Interviewer: The target is a bacterial nucleotidyltransferase domain-containing protein.

Target sequence: MQAVAAVTDDQLEAITKAIRCASDPVGVVLFGSQVSGRVDRDSDIDLLIVEQEPFSRHRSRRKRIADIRRRLPKIGIPYDVLLYATEEVDRWRDARNHVIARALREGRVLYGEGA

Starting binder: SIDEAYSSISFKIYEDPEVSKKMEKKNIDVPMGEDAQLVIRNAKTKKILLRLSLEEDKGGKITATLKYKDGTEKKMSVDEALKEIKDFIKKLNQ

Here is the predicted structure of the unmutated complex.
């Protein structure tokens, strides 16, 4: 039986460092079950990562996520990486039900500005 | 642009009260996935229920493709895709 899927503070520090090495984020927010405390064996590490520059055909969201994932520490807990530009976050931060708004409202800021 | 279209579709899904209420009840979110497409998924298990891809032709026309769990793909207009996504979410029983 694999160990409990709860991430430690030391692991969160390593995650944050890896993200900052892979990109220049405005903010990194942990959300979901790792913050709410309802962690089970199927729980992921849910990350909202915000970068300043918008995405386009010249700045691929897919390639950026792949770069970040490649550098994340291997902790045995799956990652769910949501990557958005600041303009996308600004559009949604005050929405009631949007996943960005929920992450900002309920999440734990690991780096930079969450809100 | 394609990114603006994805954002507009996401906004219209979340702003619909009946759809949004169902999404909360069934633990559904609609993020941009790593393949630069919208995914309708269970927020806890991360199981993808439906994928939306948008393509822009040379004339600037945007068309949508919905991909279902069984591998079926349907190509349609953006408006038709939005309606189909909303109907899909409204009909979730579990």
């Amino acid at each position: 039986m694999q160990a409990v899927a709860a991430v430690t503070d030391d692991q969160l520090e390593a995650i944050t460092k890896a993200i900052r090495c892979a990109s220049d984020p405005v903010g990194v927010v942990l959300f979901g079950s790792q913050v709410s405390g309802r962690v089970d064996r199927d729980s992921d590490i849910d990350l909202l990562i915000v970068e300043q520059e918008p995405f386009s055909r010249h700045r691929s969201r897919r390639k950026r996520i792949a770069d970040i994932r490649r550098r994340l520490p291997k902790i045995g807990i799956p990652y769910d990486v949501l990557l958005y530009a600041t303009e996308e976050v600004d559009r949604w931060r005050d929405a009631r039900n949007h996943v960005i708004a929920r992450a900002l409202r309920e999440g734990r800021v690991l780096y930079g500005e969450g809100a | 642009s394609i990114d603006e279209a994805y954002s507009s579709i996401s906004f219209k899904i979340y702003e619909d009260p009946e759809v949004s209420k169902k999404m909360e009840k069934k633990n559904i979110d609609v993020p941009m996935g790593e393949d630069a497409q919208l995914v309708i998924r269970n927020a806890k298990t991360k199981k993808i229920l439906l994928r939306l891809s948008l393509e822009e032709d040379k004339g600037g026309k945007i068309t949508a493709t919905l991909k279902y769990k069984d591998g079926t793909e349907k190509k349609m207009s953006v408006d038709e895709a939005l309606k189909e996504i909303k109907d899909f979410i409204k009909k979730l029983n579990q």

Designer: However plausible they seem, the structures and binding effects here are all computed, not measured.

Interviewer: Binder Glu34 lies against target Ile65 and forms a salt bridge with Arg69. What does Glu34 to His do?

Designer: It is predicted to be very harmful, so the starting design remains the running best. The variant cannot be placed reliably on the target, which leaves the cause unclear.

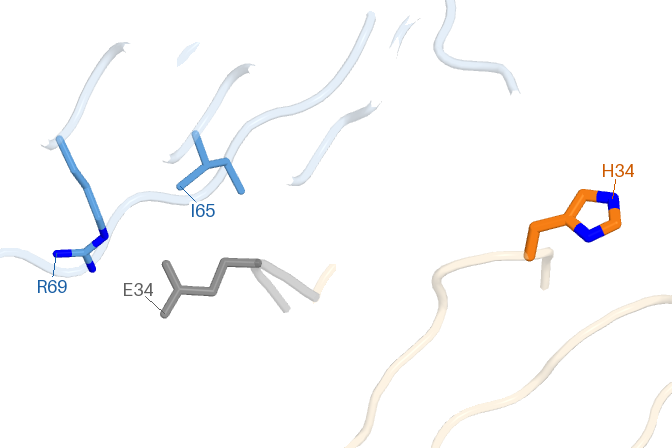
Binder Glu34 to His, overlaid on the earlier pose near Ile65 and Arg69, with the old side chain gray, the new one orange and target residues blue. In every panel, a dashed line is a polar contact in that particular model; only those that persist from model to model count as bonds in the text.

Interviewer: Phe11, in the binder's first helix, rests against target Trp92. What about Phe11 to Asp?

Designer: That ranks far higher and becomes the running best. Asp11 hydrogen-bonds to Trp92 and forms a salt bridge with target Arg91, while binder Glu15 also reaches Trp92. A short polar group probably suits this spot because it can pair with the tryptophan's ring NH.

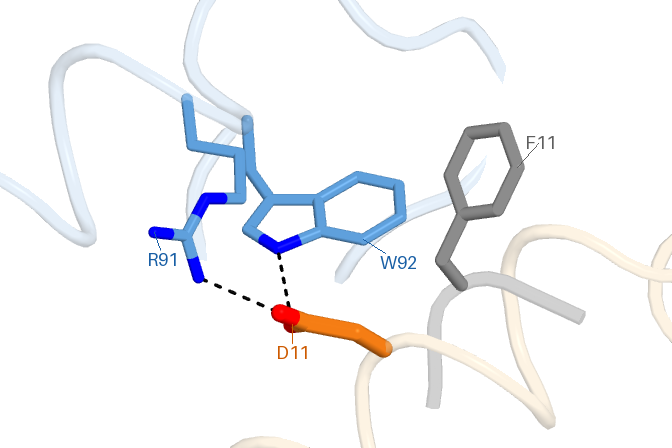
Binder Phe11 to Asp, beside target Arg91 and Trp92.

Interviewer: Binder Glu34 still meets target Ile65 and Arg69. How does Glu34 to Tyr fare?

Designer: It is predicted to be harmless, but brings no gain and is not kept. Tyr34 hydrogen-bonds to target Asp80 instead, which may offset the lost salt bridge.

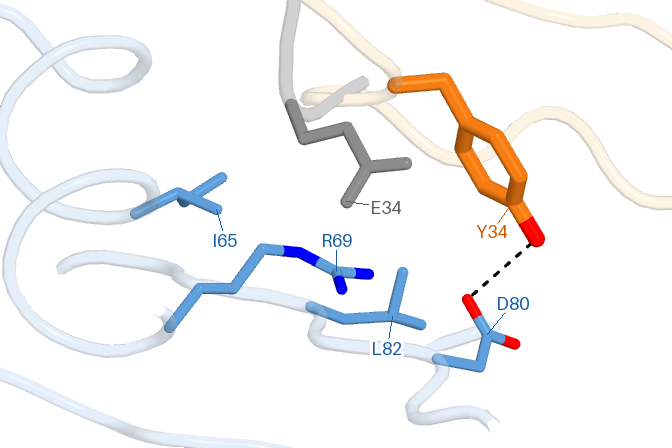
Binder Glu34 to Tyr, with target Ile65, Arg69, Asp80 and Leu82.

Interviewer: Binder Lys46 forms salt bridges with target Asp44, Asp46 and Asp80. What comes of Lys46 to Leu?

Designer: The variant is expected to be a weaker binder and is dropped. Leu46 only lies against Asp44. A hydrocarbon side chain cannot balance this acidic cluster, which likely accounts for the loss.

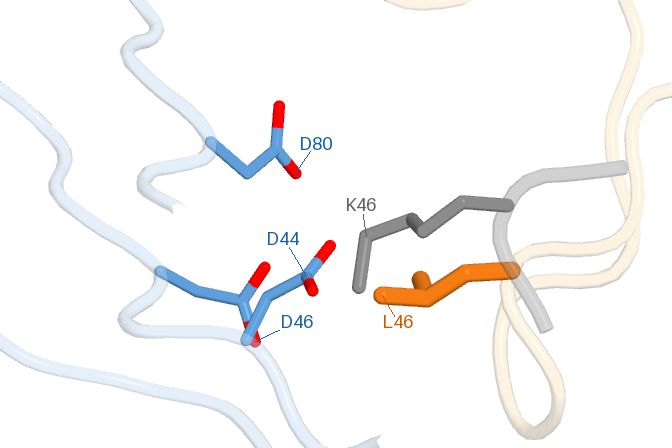
Binder Lys46 to Leu, near target Asp44, Asp46 and Asp80.

Interviewer: And Tyr14 to Thr? The binder's tyrosine touches target Trp92, Asn97 and His98.

Designer: That is expected to hurt badly, so Tyr14 stays. Threonine reaches only His98, and other contacts go too, including binder Asp3's salt bridge with target Arg61. The large ring seems to span a surface that a small side chain cannot cover.

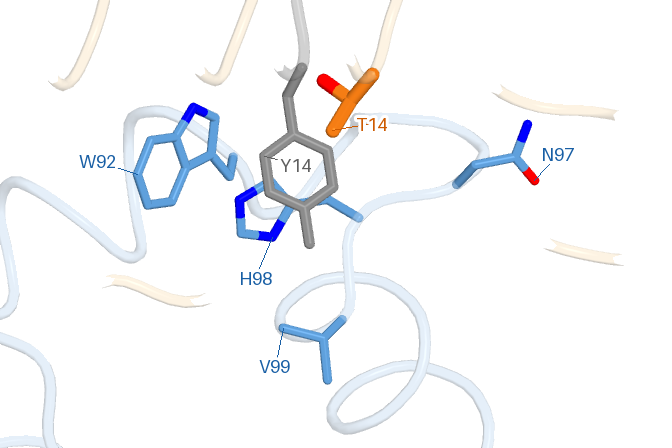
Binder Tyr14 to Thr, with target Trp92, Asn97, His98 and Val99.

Interviewer: Asp29, on the binder's first strand, touches target Val99 and pairs with Arg102. What happens with Asp29 to Gln?

Designer: It ranks about level with the running best, which stands. Gln29 keeps the Val99 contact without the salt bridge, suggesting that the charge is dispensable here.

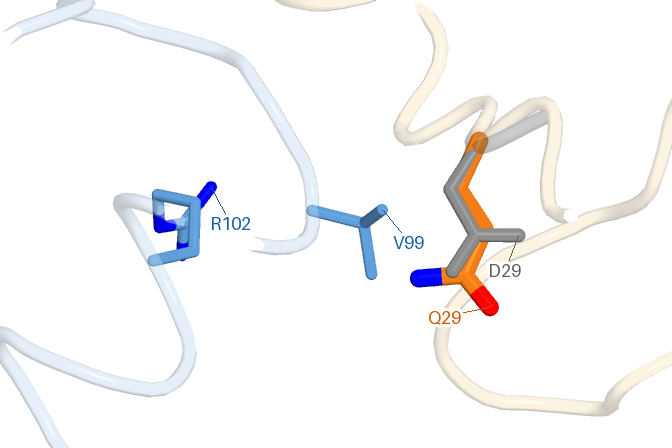
Binder Asp29 to Gln, beside target Val99 and Arg102.

Interviewer: What about Asp3 to Ile together with Asp11 to Gln? Binder Asp3 touches target Phe55 and pairs with Arg61, while Asp11 engages Arg91 and Trp92.

Designer: Together they are predicted to destabilize the complex greatly, and neither is kept. Ile3 only grazes target Phe55 and Ser56. Gln11 still touches Trp92 but has no hydrogen bond to it. Both positions lose polar links, so the blame cannot be assigned to either alone.

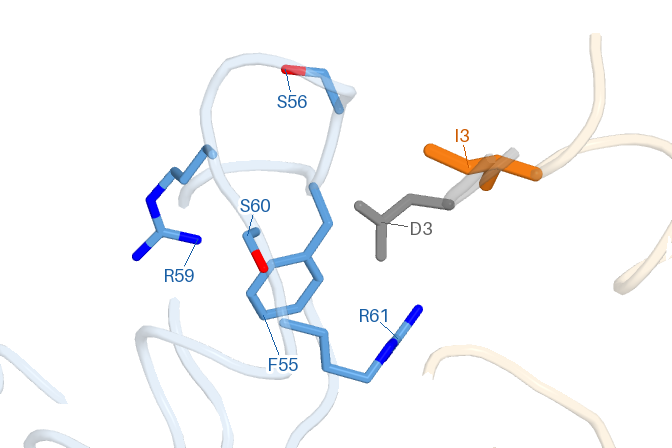
Binder Asp3 to Ile, with target Phe55, Ser56, Arg59, Ser60 and Arg61.

Interviewer: Ser1, at the binder's tip, sits against target Arg57. How does Ser1 to Thr compare?

Designer: It ranks lower, so serine stays. Thr1 makes only glancing contact with Arg57, and binder Ser20 loses a backbone hydrogen bond to target Asn97. The extra methyl may fit poorly, though the contacts give no firm explanation.

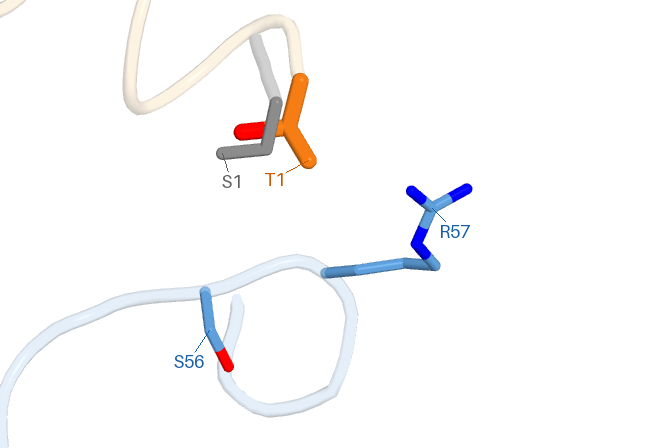
Binder Ser1 to Thr, near target Ser56 and Arg57.

Interviewer: Suppose Asp11 to Asn comes with Glu34 to Asp. Binder Asp11 engages target Arg91 and Trp92, and Glu34 meets Ile65 and Arg69.

Designer: The pair is expected neither to help nor to hurt, and is not adopted. Asn11 loses the salt bridge but keeps the Trp92 hydrogen bond. Asp34 still pairs with Arg69 and hydrogen-bonds to target Val81's backbone, though it sits near the like charge of target Asp80. Gains and losses may cancel.

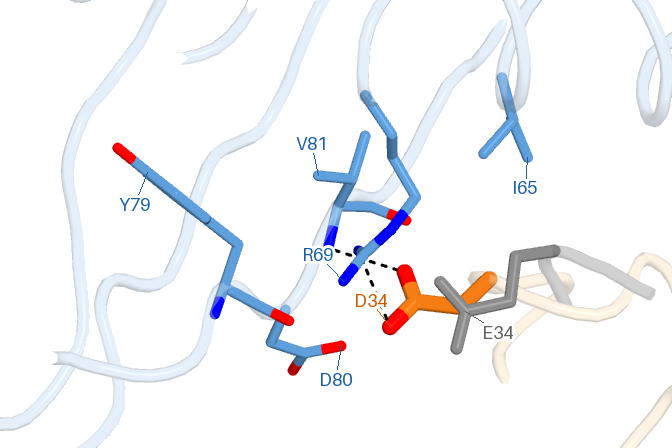
Binder Glu34 to Asp, with target Ile65, Arg69, Tyr79, Asp80 and Val81.

Interviewer: What of Asp3 to Glu, where the binder's aspartate touches target Phe55 and pairs with Arg61?

Designer: This substitution is predicted to be harmless, and the running best stands. Glu3 lies along target Phe55, Ser56 and Ser60 and hydrogen-bonds to Arg61's backbone, apparently making up for the salt bridge.

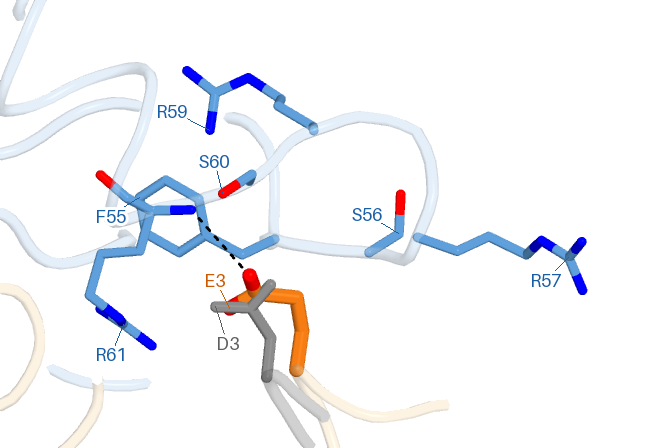
Binder Asp3 to Glu, among target Phe55, Ser56, Arg57, Arg59, Ser60 and Arg61.

Interviewer: Binder Asp11 has its salt bridge to target Arg91 and hydrogen bond to Trp92. What does Asp11 to Tyr do?

Designer: It is expected to be a much weaker binder and is discarded. Tyr11 merely brushes Trp92, both polar links vanish, and binder Glu15 loses its Trp92 contact. As with the original phenylalanine, a bulky ring seems ill suited here.

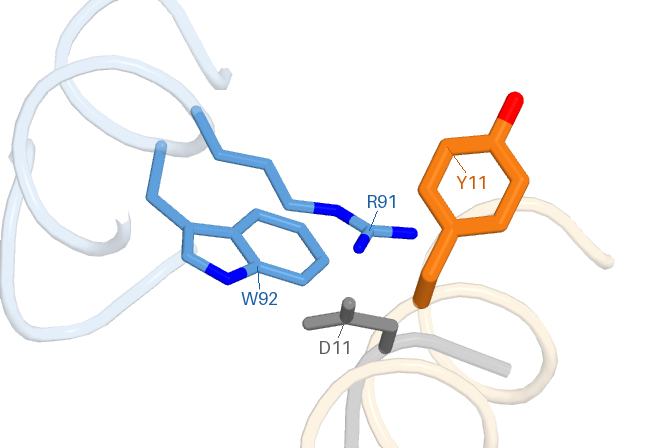
Binder Asp11 to Tyr, beside target Arg91 and Trp92.

Interviewer: On the binder's second strand, Ala36 touches target Arg62, and Arg41 pairs with target Asp80. What about Ala36 to Gly with Arg41 to Lys?

Designer: The combination is predicted to be helpful and becomes the running best. Gly36 has only faint contact with target Arg62 and Ile65, and Lys41 keeps the Asp80 salt bridge. Binder Pro31 now touches target Leu82, and binder Met32 gains a backbone hydrogen bond to target Tyr84. The strands may settle better, but neither substitution can be credited alone.

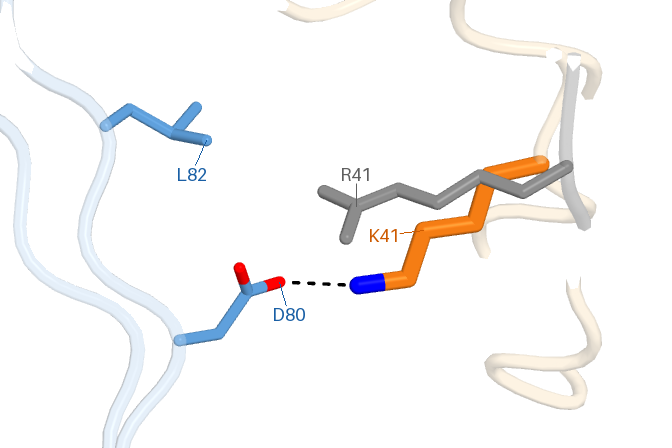
Binder Arg41 to Lys, near target Asp80 and Leu82.

Interviewer: Binder Asp3 now touches target Phe55 and engages both the side chain and backbone of Arg61. And Asp3 to Trp?

Designer: It ranks far lower and is dropped. No dependable bound arrangement emerges, so I can only infer that a large ring is a poor replacement for a small polar group here.

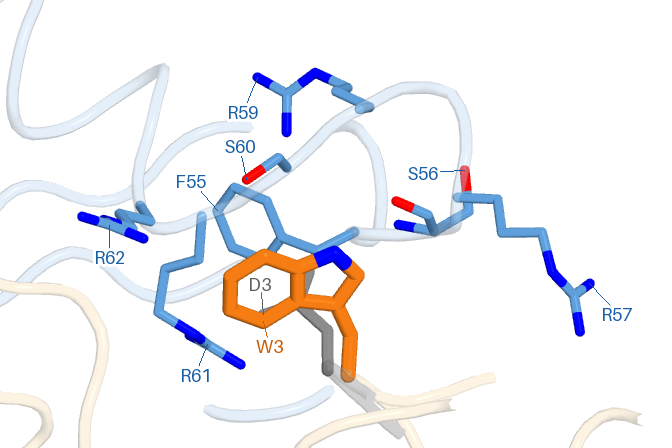
Binder Asp3 to Trp, overlaid on the earlier pose near target Phe55, Ser56, Arg57, Ser60, Arg61 and Arg62.

Interviewer: In the running best, binder Lys46 pairs with target Asp46. How does Lys46 to Phe fare?

Designer: It is predicted to be very harmful, so lysine stays. Phe46 lies against target Gly32 and Ser33, and binder Lys41 takes over the Asp46 pairing, evidently without compensating. As with leucine, a nonpolar group probably suits this acidic neighborhood poorly.

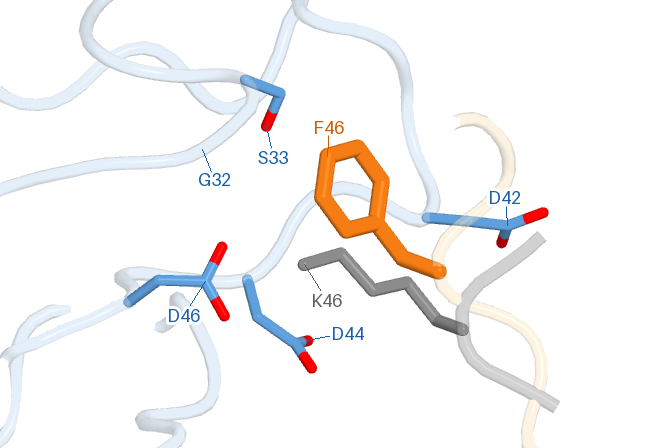
Binder Lys46 to Phe, with target Gly32, Ser33, Asp42, Asp44 and Asp46.

Interviewer: Pro31, on the binder's first strand, touches target Leu82. What comes of Pro31 to Tyr?

Designer: It is predicted to stabilize the complex and is carried forward as the running best. Tyr31 lies against target Leu82 and Asp80 and hydrogen-bonds to the latter. A ring tipped with a hydroxyl plausibly serves both the greasy and the acidic neighbor. The gain comes despite losing binder Asp3's salt bridge and Met32's backbone hydrogen bond.

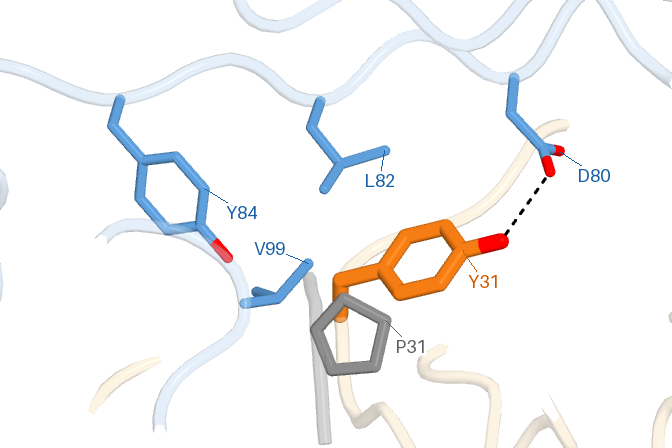
Binder Pro31 to Tyr, with target Asp80, Leu82, Tyr84 and Val99.

Interviewer: What about Glu34 to Gln, given the binder glutamate's salt bridge with target Arg69?

Designer: The ranking hardly moves, and Glu34 is retained. Gln34 still rests against Arg69 without pairing charges. Together with the tyrosine result, this suggests the salt bridge is optional, and histidine's poor showing remains unexplained.

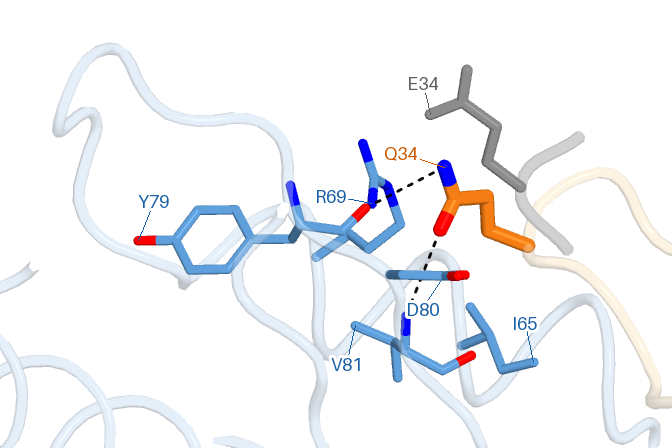
Binder Glu34 to Gln, with target Ile65, Arg69, Tyr79, Asp80 and Val81.

Interviewer: And Asp11 to Asn by itself? Binder Asp11 still pairs with target Arg91 and hydrogen-bonds to Trp92.

Designer: That is predicted to be harmless, though it does not displace the running best. Asn11 touches both residues and keeps the hydrogen bond. Compact size and that bond therefore seem to matter more than charge.

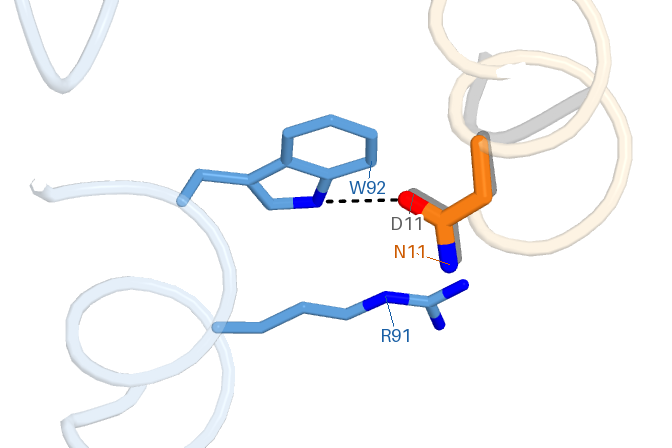
Binder Asp11 to Asn, beside target Arg91 and Trp92.

Interviewer: Binder Asp29 still meets target Val99 and Arg102. What does Asp29 to Met do?

Designer: It is expected to hurt and is not kept. Met29 holds the Val99 contact but loses the salt bridge. Glutamine loses it too without penalty, so the likelier problem is a nonpolar side chain beside the arginine.

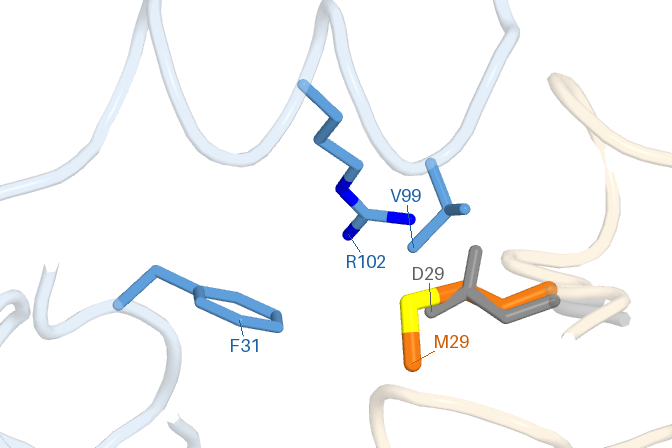
Binder Asp29 to Met, with target Phe31, Val99 and Arg102.

Interviewer: What about Lys69 to Glu with Lys86 to Met? These binder residues, in a loop and the third helix, have no lasting target contact.

Designer: The variant ranks about the same, and neither substitution is adopted. Binder Asp3 gains a salt bridge with target Arg62, but both new side chains stay off the interface, which probably explains the small effect.

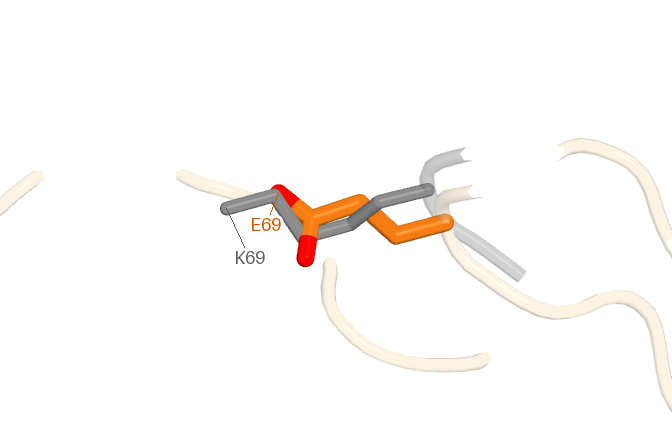
Binder Lys69 to Glu, with no target residue close enough to draw.

Interviewer: Which design is best overall?

Designer: The one carrying Phe11 to Asp, Pro31 to Tyr, Ala36 to Gly and Arg41 to Lys. It is expected to be a much stronger binder than the start, and its interface is modelled with confidence.

Final binder: SIDEAYSSISDKIYEDPEVSKKMEKKNIDVYMGEDGQLVIKNAKTKKILLRLSLEEDKGGKITATLKYKDGTEKKMSVDEALKEIKDFIKKLNQ

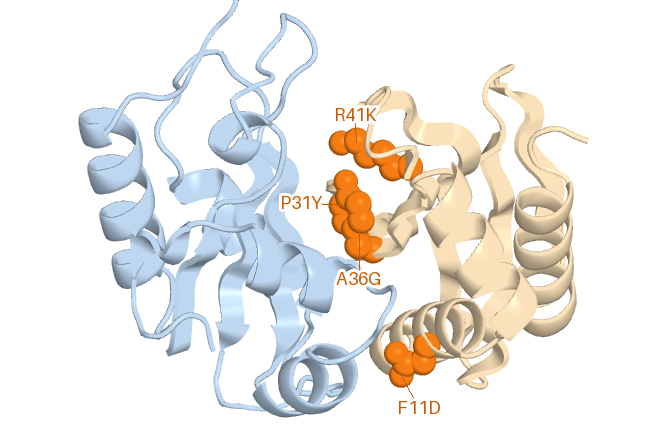
The final complex, with the target pale blue, the binder pale orange and side chains that differ from the start as orange spheres.

Interviewer: So what does this target want from a binder?

Designer: On the binder's first helix, the predictions favor a short hydrogen-bonding residue, Asp or Asn, at position 11 facing target Arg91 and Trp92, and a broad tyrosine at 14 across Trp92, Asn97 and His98. They also favor Ser at 1 and Asp or Glu at 3, near target Arg57 and Arg61 respectively.

On the strands, they favor a polar residue at 29 near target Arg102, tyrosine at 31 over Leu82 and Asp80, and lysine at 46 near the acidic cluster, although that lysine has no steady contact in the final model. Gly36 and Lys41 are supported only as a pair. Position 34 accepts Glu, Gln or Tyr.

They disfavor bulky rings at binder positions 3 and 11, threonine at 1 or 14, histidine at 34, and nonpolar side chains at 29 and 46.